The target is the Cyanophage baseplate Pam3 plug gp18 domain-containing protein from Hyphomicrobiales.

Target sequence: MSSYEIPIIDVPYQRLKTFLNGVDVALSLNWNDWLGRWSLDVEIDDETRVAGLRLVPGTDLVAGFNLGIGRLVLVDWAGRGGNPGRADLPSGTFRLISMA

Starting antibody Fv, numbered sequentially along each chain: VH: QVQLVQSGAEVKKPGASVKVSCKASGYTFTKYDMHWVRQAPGQGLEWMGRIFVVLGIPKYAPRLQDRVTMTRDTSTSTVYMELSSLRSEDTAVYYCARGGGPLKPSLDVWGQGTTVTVSS VL: DVVMTQSPLSLPVTLGQPASISCKSSQSLVDLFGLLSLNWFQQRPGQSPRRLIYKISDRDSGVPDRFSGSGSGTDFTLKISRVEAEDVGVYYCMQELVYTLTFGQGTRLEIK

Predicted complex (target, then binder):
């Protein structure tokens, strides 16, 4: 299984469908203005399996949930430090990578 | 042999649209993204956008995002760039260039270029 | 946008002499992973651009060793140790720190 990048578009809420490790998933990415952070929901078979995951760099975001979708890692691409702000995902300062 | 072969030259009137194709060969199409870069006569290089081939998701230069559309067809290993509402300043050579996959430097292979002339 | 500024914009050089092209970025091009932050391109007259240097200093396959890149932070340099006639063209730096790629204005290298 090869890795690929999941680009985030410049809107505060987006839902995209993709294949992760051979599984059909829908990923919802949300910017919460009040908390000042991005979150991720994961749906499989039109059911939300995990919701409200905070996007932080450096670890598998779905580790420990046994979803069968491989690894999903946020990379601090620019070496900026900290966590992604509203513009940091759409700009590619931080990037979301799917790995088997 | 990695190659990017673009469609032929186009002459358009202001207000029309143009769609340029770029056919890739010699590599696994889905392992790389594709960029479009244009160059007006006597001018420098202007990045227009990229398309992430696996998901078909584009990222556009802010100045062009209202007028540009990038798509791909994985069955033919081809990407397309469409520019609408053409103006005389859109007269340029349009290049496709292979992007990097994850952790790979971009624009390592370039197409031959497609001249688009916008004149009344 | 990250602005890339090249100097000089025109560079006449005597054959066999060295040439040096400067590129400055409006933001630090952080080299945390050795990734992709600054690249150099050559465009010979009437041709498509060709990548020469990636990751600040790595030469692409088939690029002569008389070309070298260096720099860090916001200041980068392309050097040609001995200019040959085939080096005539325009040279561009480009950053890819973020998704929106930007090029310098170009430096036209000519033989005087």
């Amino acid at each position: 299984m090869s890795s690929y990048e999941i680009p985030i578009i410049d809107v505060p809420y987006q839902r995209l469908k993709t294949f992760l490790n051979g599984v059909d998933v829908a990923l919802s990415l949300n910017w919460n203005d009040w908390l000042g952070r991005w979150s991720l929901d994961v749906e499989i078979d039109d059911e939300t399996r995990v919701a409200g995951l905070r996007l932080v760099p450096g670890t598998d975001l779905v580790a420990g949930f046994n979803l069968g979708i491989g690894r999903l890692v946020l990379v601090d691409w620019a070496g900026r430090g900290g966590n992604p702000g509203r513009a940091d995902l759409p700009s590619g300062t931080f990037r979301l990578i799917s790995m088997a | 042999q990695v190659q990017l072969v673009q469609s032929g030259a186009e002459v358009k009137k202001p207000g029309a649209s143009v769609k340029v194709s770029c056919k890739a060969s010699g590599y696994t199409f889905t392992k790389y993204d594709m960029h479009w870069v244009r160059q007006a006569p006597g001018q420098g290089l202007e990045w227009m956008g990229r398309i992430f081939v696996v998901l078909g998701i584009p990222k556009y230069a802010p100045r062009l995002q209202d007028r540009v559309t990038m798509t791909r067809d994985t069955s033919t290993s081809t990407v397309y760039m469409e520019l609408s509402s053409l103006r005389s300043e859109d007269t340029a050579v349009y290049y496709c260039a292979r992007g990097g996959g994850p952790l790979k430097p971009s624009l390592d292979v370039w197409g031959q270029g497609t001249t688009v002339t916008v004149s009344s | 946008d990250v602005v890339m500024t090249q100097s000089p914009l025109s560079l006449p050089v005597t054959l066999g002499q060295p040439a040096s092209i400067s590129c400055k970025s409006s933001q630090s091009l952080v080299d945390l992973f050795g990734l992709l932050s600054l690249n150099w391109f050559q465009q010979r007259p009437g041709q498509s651009p060709r990548r020469l240097i990636y990751k600040i200093s790595d030469r692409d396959s088939g690029v002569p060793d008389r070309f070298s890149g260096s720099g860090s932070g916001t200041d980068f340099t392309l050097k040609i140790s001995r200019v040959e006639a085939e080096d005539v063209g325009v040279y561009y730096c480009m950053q890819e720190l973020v998704y929106t790629l930007t090029f310098g204005q170009g430096t036209r290298l000519e033989i005087k």

All structures and outcomes described here are computed predictions, and none has been verified by measurement.

Step 1 is light-chain L97Y, in CDR-L3, where the leucine rests against the target's Ala78. What L97Y does, basically, is sharply reduce predicted binding. The variant has no reliable placement on the target, perhaps because a rigid ring is too bulky beside this target loop. The starting design remains the baseline, the best design so far and the one on which each edit is made.

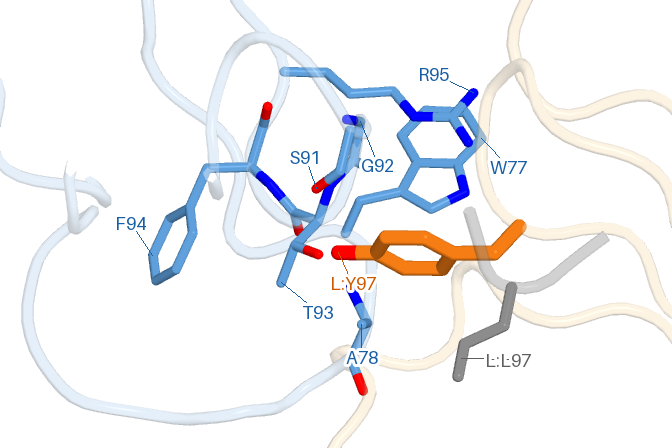
Light-chain L97Y laid onto the earlier pose, with the old side chain in gray, the new one in orange and target residues, including Trp77, Ala78 and Arg95, in blue. Dashes in these pictures mark polar contacts in a single prediction; the text follows the consensus of the predictions, so the two can differ.

Step 2 is heavy-chain R50Y, in CDR-H2. The arginine lies close to another positive charge, the target's Arg95. The way I see it, R50Y is a large loss for predicted binding, and it is dropped. No dependable complex emerges. Removing a repulsion would ordinarily help, so the contacts do not explain this result.

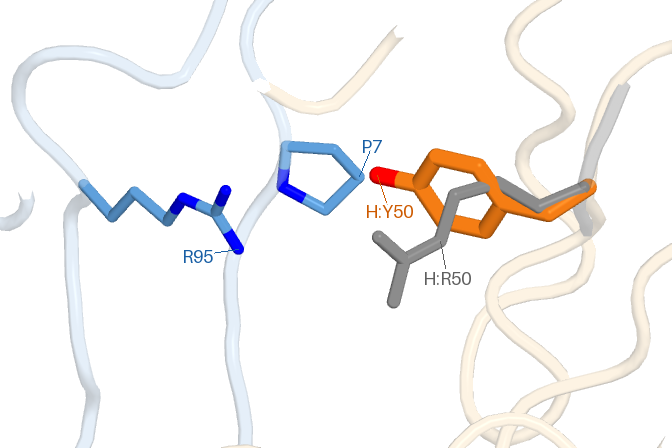
Heavy-chain R50Y laid onto the earlier pose, near target Pro7 and Arg95.

Step 3 is heavy-chain K59V. This CDR-H2 lysine hydrogen-bonds to the target backbone at Ile8 and Pro90. Following K59V, the target is expected to be bound far worse than by the baseline, so the lysine stays. How the variant would sit is uncertain. Valine is short and has no side-chain donor, so it probably cannot bridge the two target loops.

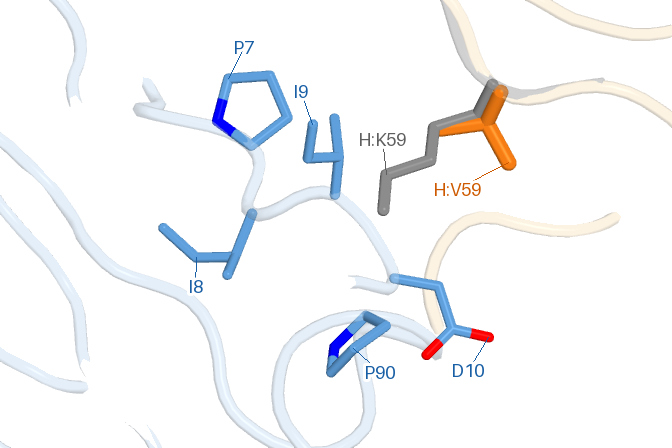
Heavy-chain K59V laid onto the earlier pose, near target Ile8, Asp10 and Pro90.

Step 4 is light-chain Y99V, in CDR-L3. The tyrosine hydrogen-bonds to the target's Glu5, lies against Glu5, Pro90, Ser91, Gly92 and Arg95, and shares a backbone hydrogen bond with Ser91. What Y99V does, basically, is cut modelled binding severely, and it is discarded. No convincing binding arrangement remains, plausibly because valine offers neither the broad ring nor its hydroxyl.

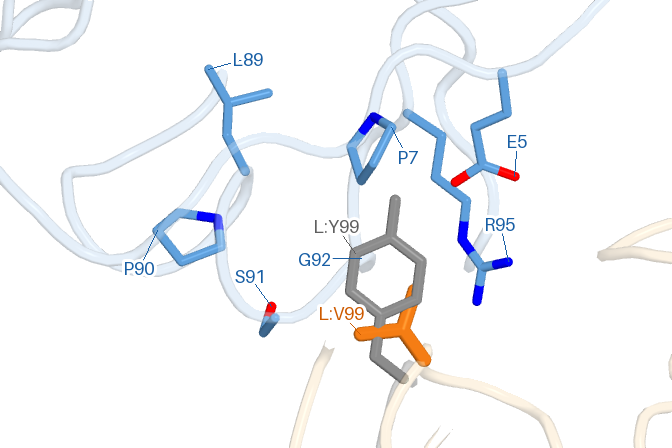
Light-chain Y99V laid onto the earlier pose, near target Glu5, Ser91 and Arg95.

Step 5 is heavy-chain F52H, in CDR-H2, where the phenyl ring covers the target's Glu5 and Pro7. As I see it, F52H is a major loss for predicted binding, and the baseline stands. The antibody no longer settles clearly on the target. Aromatic faces pair well with proline, and the smaller, more polar histidine may make a poorer partner.

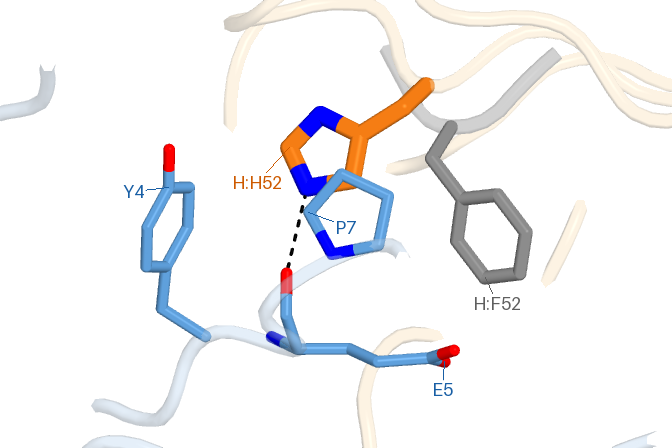
Heavy-chain F52H with target Tyr4, Glu5 and Pro7.

Step 6 is light-chain L36A, in CDR-L1, where the leucine touches the target's Trp77. Following L36A, the target is predicted to be bound better than by the baseline, and the edit is carried forward. The alanine makes no consistent target contact, so no new interaction accounts for the gain. One possibility is that leucine crowds the Trp77 loop and trimming it makes room.

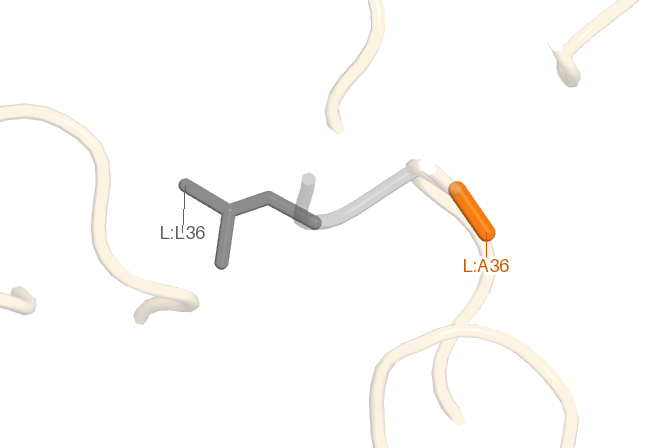
Light-chain L36A, with the old binder laid onto the new pose and no target residue near enough to draw.

Step 7 is heavy-chain I57Y. This CDR-H2 isoleucine sits against the target's Pro7. What I57Y does, basically, is boost predicted binding, giving a new baseline. The tyrosine keeps the Pro7 contact and also reaches the target's Ile9, while light-chain Ala36 gains a backbone-to-backbone hydrogen bond with target Trp77. Either the wider nonpolar contact or that distant bond could contribute.

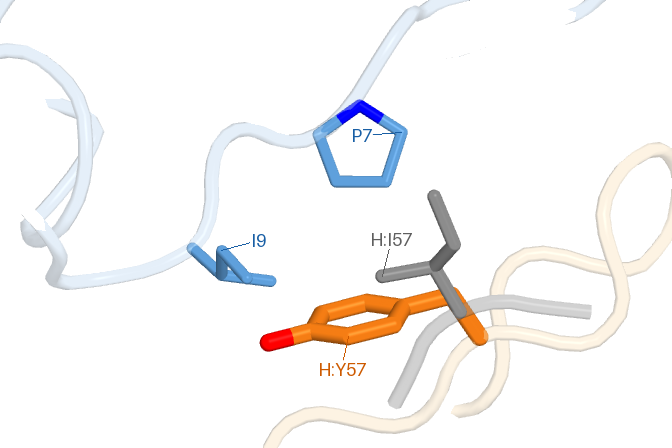
Heavy-chain I57Y with target Pro7 and Ile9.

Step 8 is heavy-chain P102V, in CDR-H3. In the baseline, the proline contacts the target's Ser3, Tyr4 and Ile97. The way I see it, P102V is a gain for computed binding, and it joins the baseline. Valine touches the same residues, and heavy-chain Tyr57 loses its contact with target Ile9, so the contacts alone do not explain the gain. Valine may fit the patch more closely, or free the loop from proline's backbone constraint.

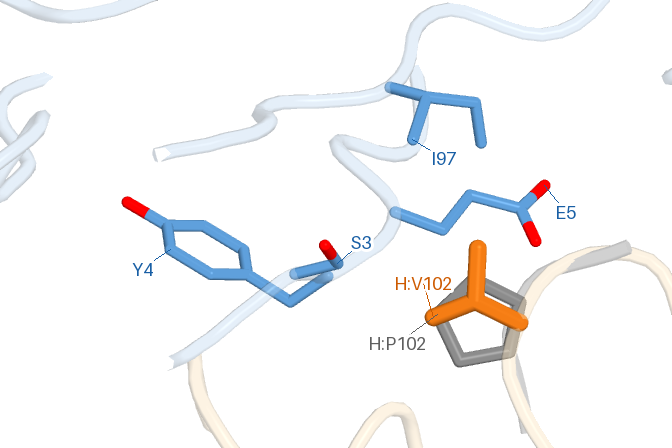
Heavy-chain P102V with target Ser3, Tyr4, Glu5 and Ile97.

Step 9 is heavy-chain F52Y, which adds a hydroxyl to the ring lying on the target's Glu5 and Pro7. Following F52Y, the target is expected to be bound much more weakly than by the baseline, and phenylalanine is retained. Tyrosine keeps both contacts and even hydrogen-bonds to Glu5, which is no longer near the like charge of heavy-chain Asp33. However, heavy-chain Leu55 trades target Ile6 for Pro7, and light-chain Ala36 loses its backbone bond to target Trp77. Together with the histidine result, this suggests that a polar group here unsettles the wider fit.

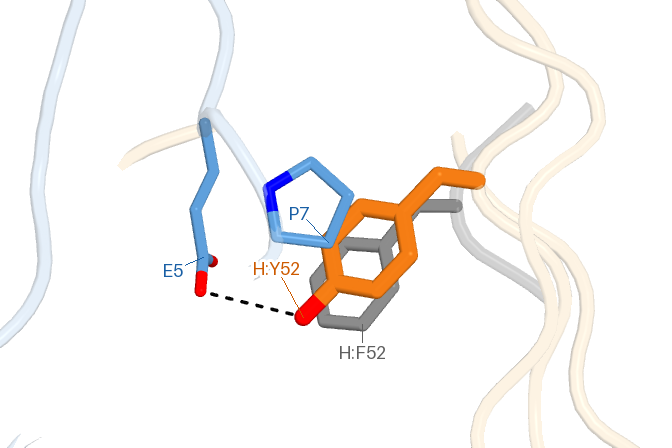
Heavy-chain F52Y with target Glu5 and Pro7.

Step 10 is light-chain A36F. By now the alanine both touches the target's Trp77 and bonds to it backbone to backbone. What A36F does, basically, is greatly reduce predicted binding, so alanine stays. Phenylalanine still touches Trp77, but the hydrogen bond goes, and neighboring light-chain Leu35 loses both its own backbone bond and its packing with that tryptophan. As with leucine at position 36, bulk probably holds the two backbones apart.

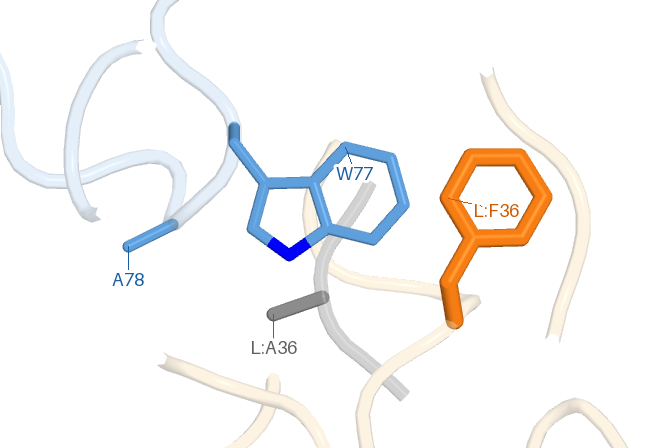
Light-chain A36F with target Trp77 and Ala78.

Step 11 combines heavy-chain F52H with light-chain A36G. The phenylalanine lies on the target's Glu5 and Pro7, and the alanine meets Trp77 through packing and a backbone bond. To my eye, the pair is a large loss for modelled binding, and neither edit is kept. The complex is too uncertain to read contacts from. F52H is damaging alone in step 5 and may be enough to explain this, leaving glycine's effect unknown.

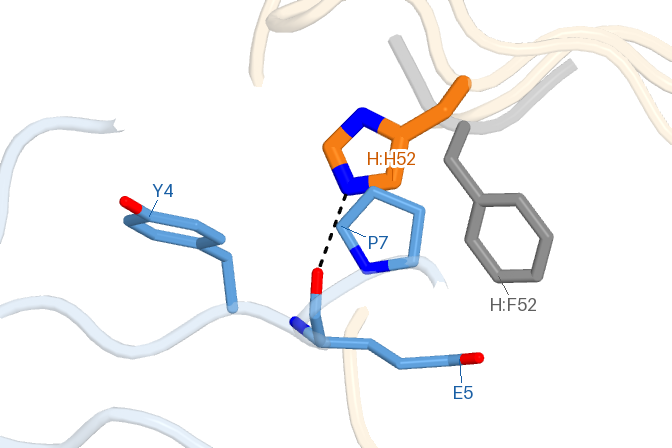
Heavy-chain F52H in the paired variant, with target Tyr4, Glu5 and Pro7.

Step 12 is light-chain Y99H, exchanging the ring that spans the target's Glu5, Arg95 and Pro90 to Gly92. Following Y99H, the target is predicted to be bound far less well than by the baseline, which is unchanged. No trustworthy placement results. Histidine is aromatic and can hydrogen-bond, but it is probably too short to cover this site and reach Glu5.

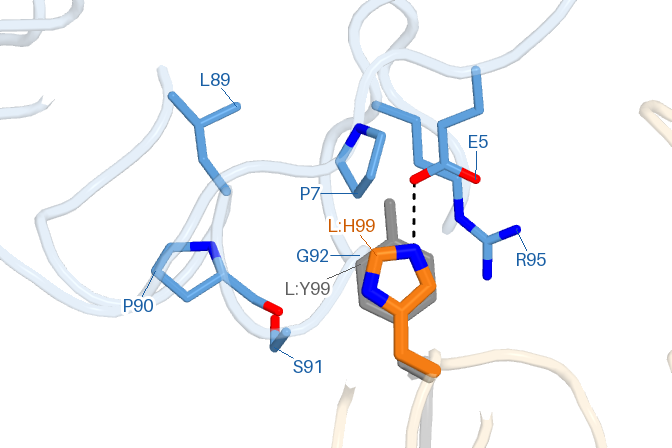
Light-chain Y99H with target Glu5, Pro90, Ser91 and Arg95.

Step 13 pairs light-chain D31T and Y99I. Asp31, in CDR-L1, only grazes the target's Gly79, while Tyr99 has its broad contacts around target Glu5 and Ser91. What the pair does, basically, is lower predicted binding steeply, and both edits are dropped. Thr31 touches target Ala78, and Ile99 retains only the packing and backbone bond with Ser91. Light-chain Leu35 and Ala36 also lose their backbone bonds to target Trp77. Given the other edits at position 99, the missing tyrosine is the likelier cause, though this step cannot separate the two.

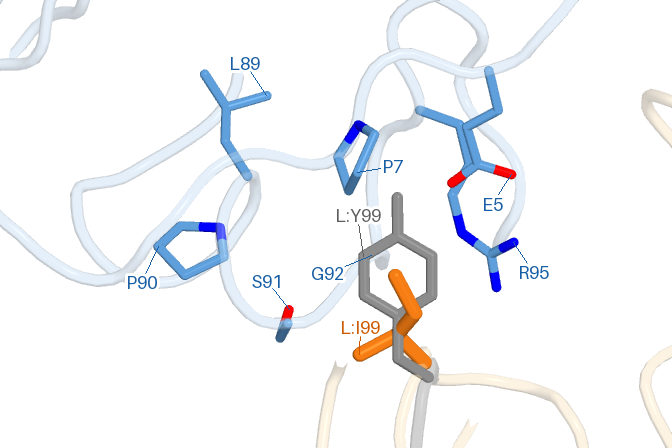
Light-chain Y99I with target Glu5, Pro90, Ser91 and Arg95.

Step 14 pairs light-chain L97N and Y99Q. Leu97 touches the target's Ala78 and makes a backbone hydrogen bond to Trp77, while Tyr99 links target Glu5 with the Ser91 region. The way I see it, these edits are a severe loss for expected binding, and the baseline holds. The variant finds no well-defined position. Polar amides probably replace the leucine and tyrosine packing poorly, but the share of each is unknown.

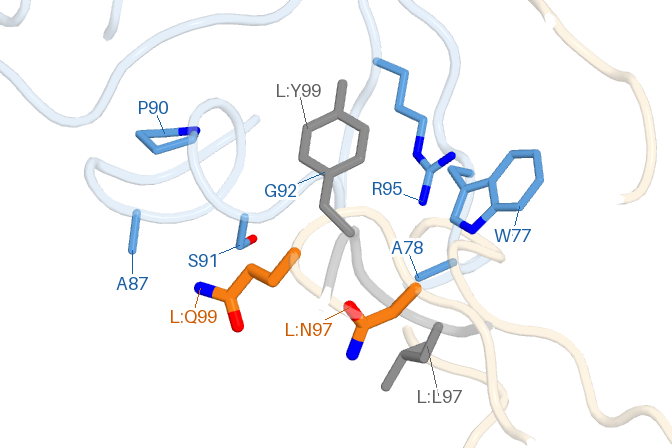
Light-chain L97N and Y99Q laid onto the earlier pose, near target Trp77, Ala78, Ser91 and Arg95.

Step 15 is heavy-chain L55K, in CDR-H2. The leucine rests on Tyr4 and Ile6 in a target strand. Following L55K, the target is expected to be bound far worse than by the baseline, so leucine stays. Lysine contacts target Thr18 instead. Across the interface, target Trp77 loses its backbone bonds with light-chain Leu35 and Ala36 and its packing with light-chain Glu96. A charge likely suits the nonpolar strand patch badly, and the disturbance seems to spread.

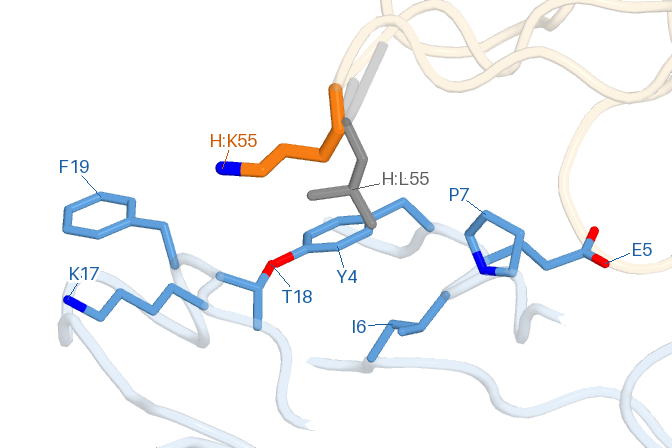
Heavy-chain L55K with target Tyr4, Ile6, Lys17 and Thr18.

Step 16 is heavy-chain R50H, replacing the arginine near the target's Arg95. What R50H does, basically, is weaken computed binding greatly, and it is set aside. As with tyrosine here, there is no credible bound arrangement and the contacts offer no explanation. Arginine might support the antibody's own loops in a way that neither ring can.

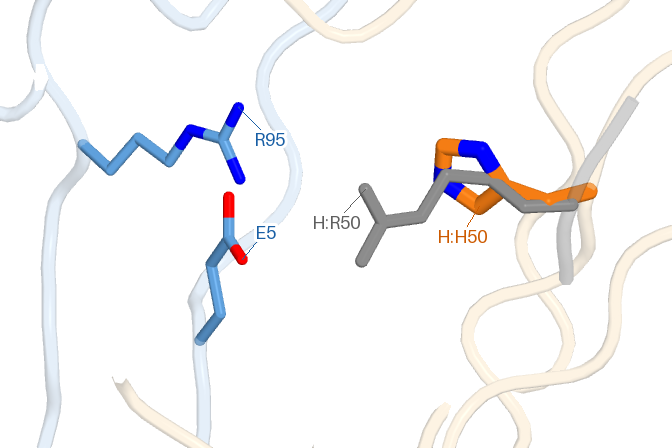
Heavy-chain R50H with target Glu5 and Arg95.

Step 17 combines heavy-chain Y57I, a return to the starting residue, with light-chain D31Q. The tyrosine now touches only the target's Pro7, and the aspartate brushes Gly79. As I see it, the pair is a gain for predicted binding, and both edits enter the baseline. Ile57 keeps the Pro7 contact, Gln31 has no lasting target contact, and heavy-chain Asp33 is no longer close to target Glu5. Easing that repulsion may help, and tyrosine may have little extra to offer once its Ile9 contact is gone. Neither edit can be credited alone.

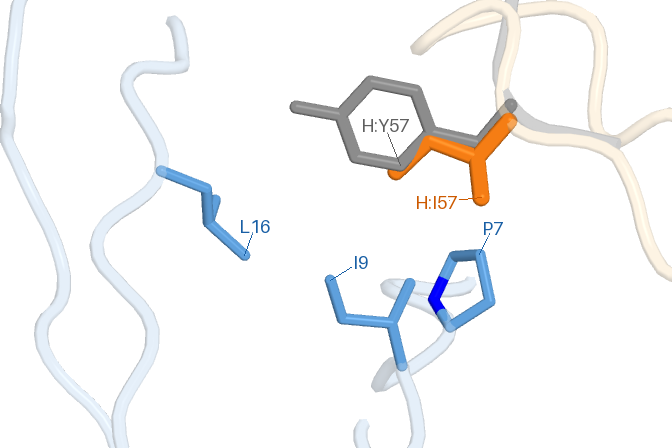
Heavy-chain Y57I with target Pro7, Ile9 and Leu16.

Step 18 is light-chain Y99N, at the tyrosine that bonds to the target's Glu5 and lies against Pro90, Ser91, Gly92 and Arg95. Following Y99N, the target is predicted to be bound much worse than by the baseline, and the edit is dropped. The variant cannot be placed with any certainty. Asparagine can hydrogen-bond, but likely lacks the reach and flat surface this site calls for.

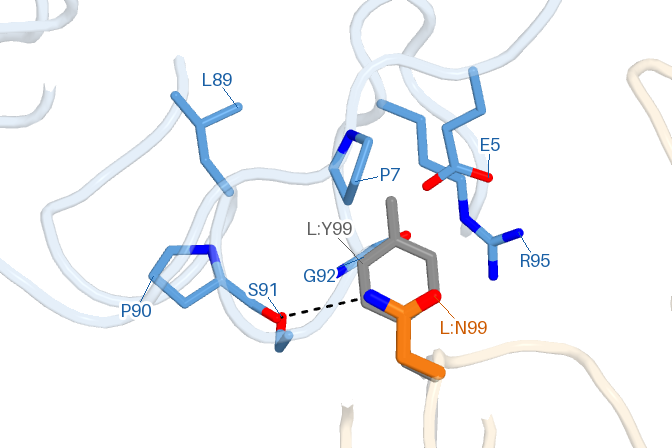
Light-chain Y99N with target Glu5, Pro90, Ser91 and Arg95.

The best design overall is the baseline from step 17. It differs from the start by heavy-chain P102V and light-chain D31Q and L36A, and is predicted to bind far better, with a confidently modelled interface.

Final sequence: VH: QVQLVQSGAEVKKPGASVKVSCKASGYTFTKYDMHWVRQAPGQGLEWMGRIFVVLGIPKYAPRLQDRVTMTRDTSTSTVYMELSSLRSEDTAVYYCARGGGVLKPSLDVWGQGTTVTVSS VL: DVVMTQSPLSLPVTLGQPASISCKSSQSLVQLFGLASLNWFQQRPGQSPRRLIYKISDRDSGVPDRFSGSGSGTDFTLKISRVEAEDVGVYYCMQELVYTLTFGQGTRLEIK

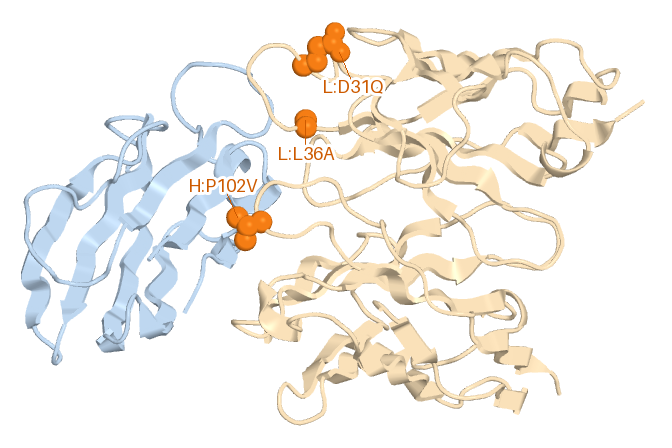
The whole final complex, with the target in pale blue, the binder in pale orange and side chains that differ from the start as orange spheres.

The predictions favor a binder that covers the target's Ser3 to Pro7 stretch with nonpolar side chains. On the heavy chain, that means phenylalanine at 52, leucine at 55 and valine over proline at 102, supported by Val54, with isoleucine or tyrosine at 57. They also favor keeping heavy-chain Lys59, which bonds to the target backbone, and heavy-chain Arg50, despite the like charge nearby.

On the light chain, they favor tyrosine at 99 over every replacement tried, probably because it combines broad packing with a hydrogen bond to target Glu5. Around target Trp77, they favor a close backbone approach: a small alanine at light-chain 36, backbone hydrogen bonds from light-chain 35, 36, 96 and 97, and heavy-chain Leu103 packed alongside. Leucine at light-chain 97 suits the adjacent target Ala78.

The predictions disfavor bulk at light-chain 36, tyrosine at light-chain 97, smaller side chains at light-chain 99, polar rings at heavy-chain 50 or 52, a positive charge at heavy-chain 55 and a short nonpolar residue at heavy-chain 59.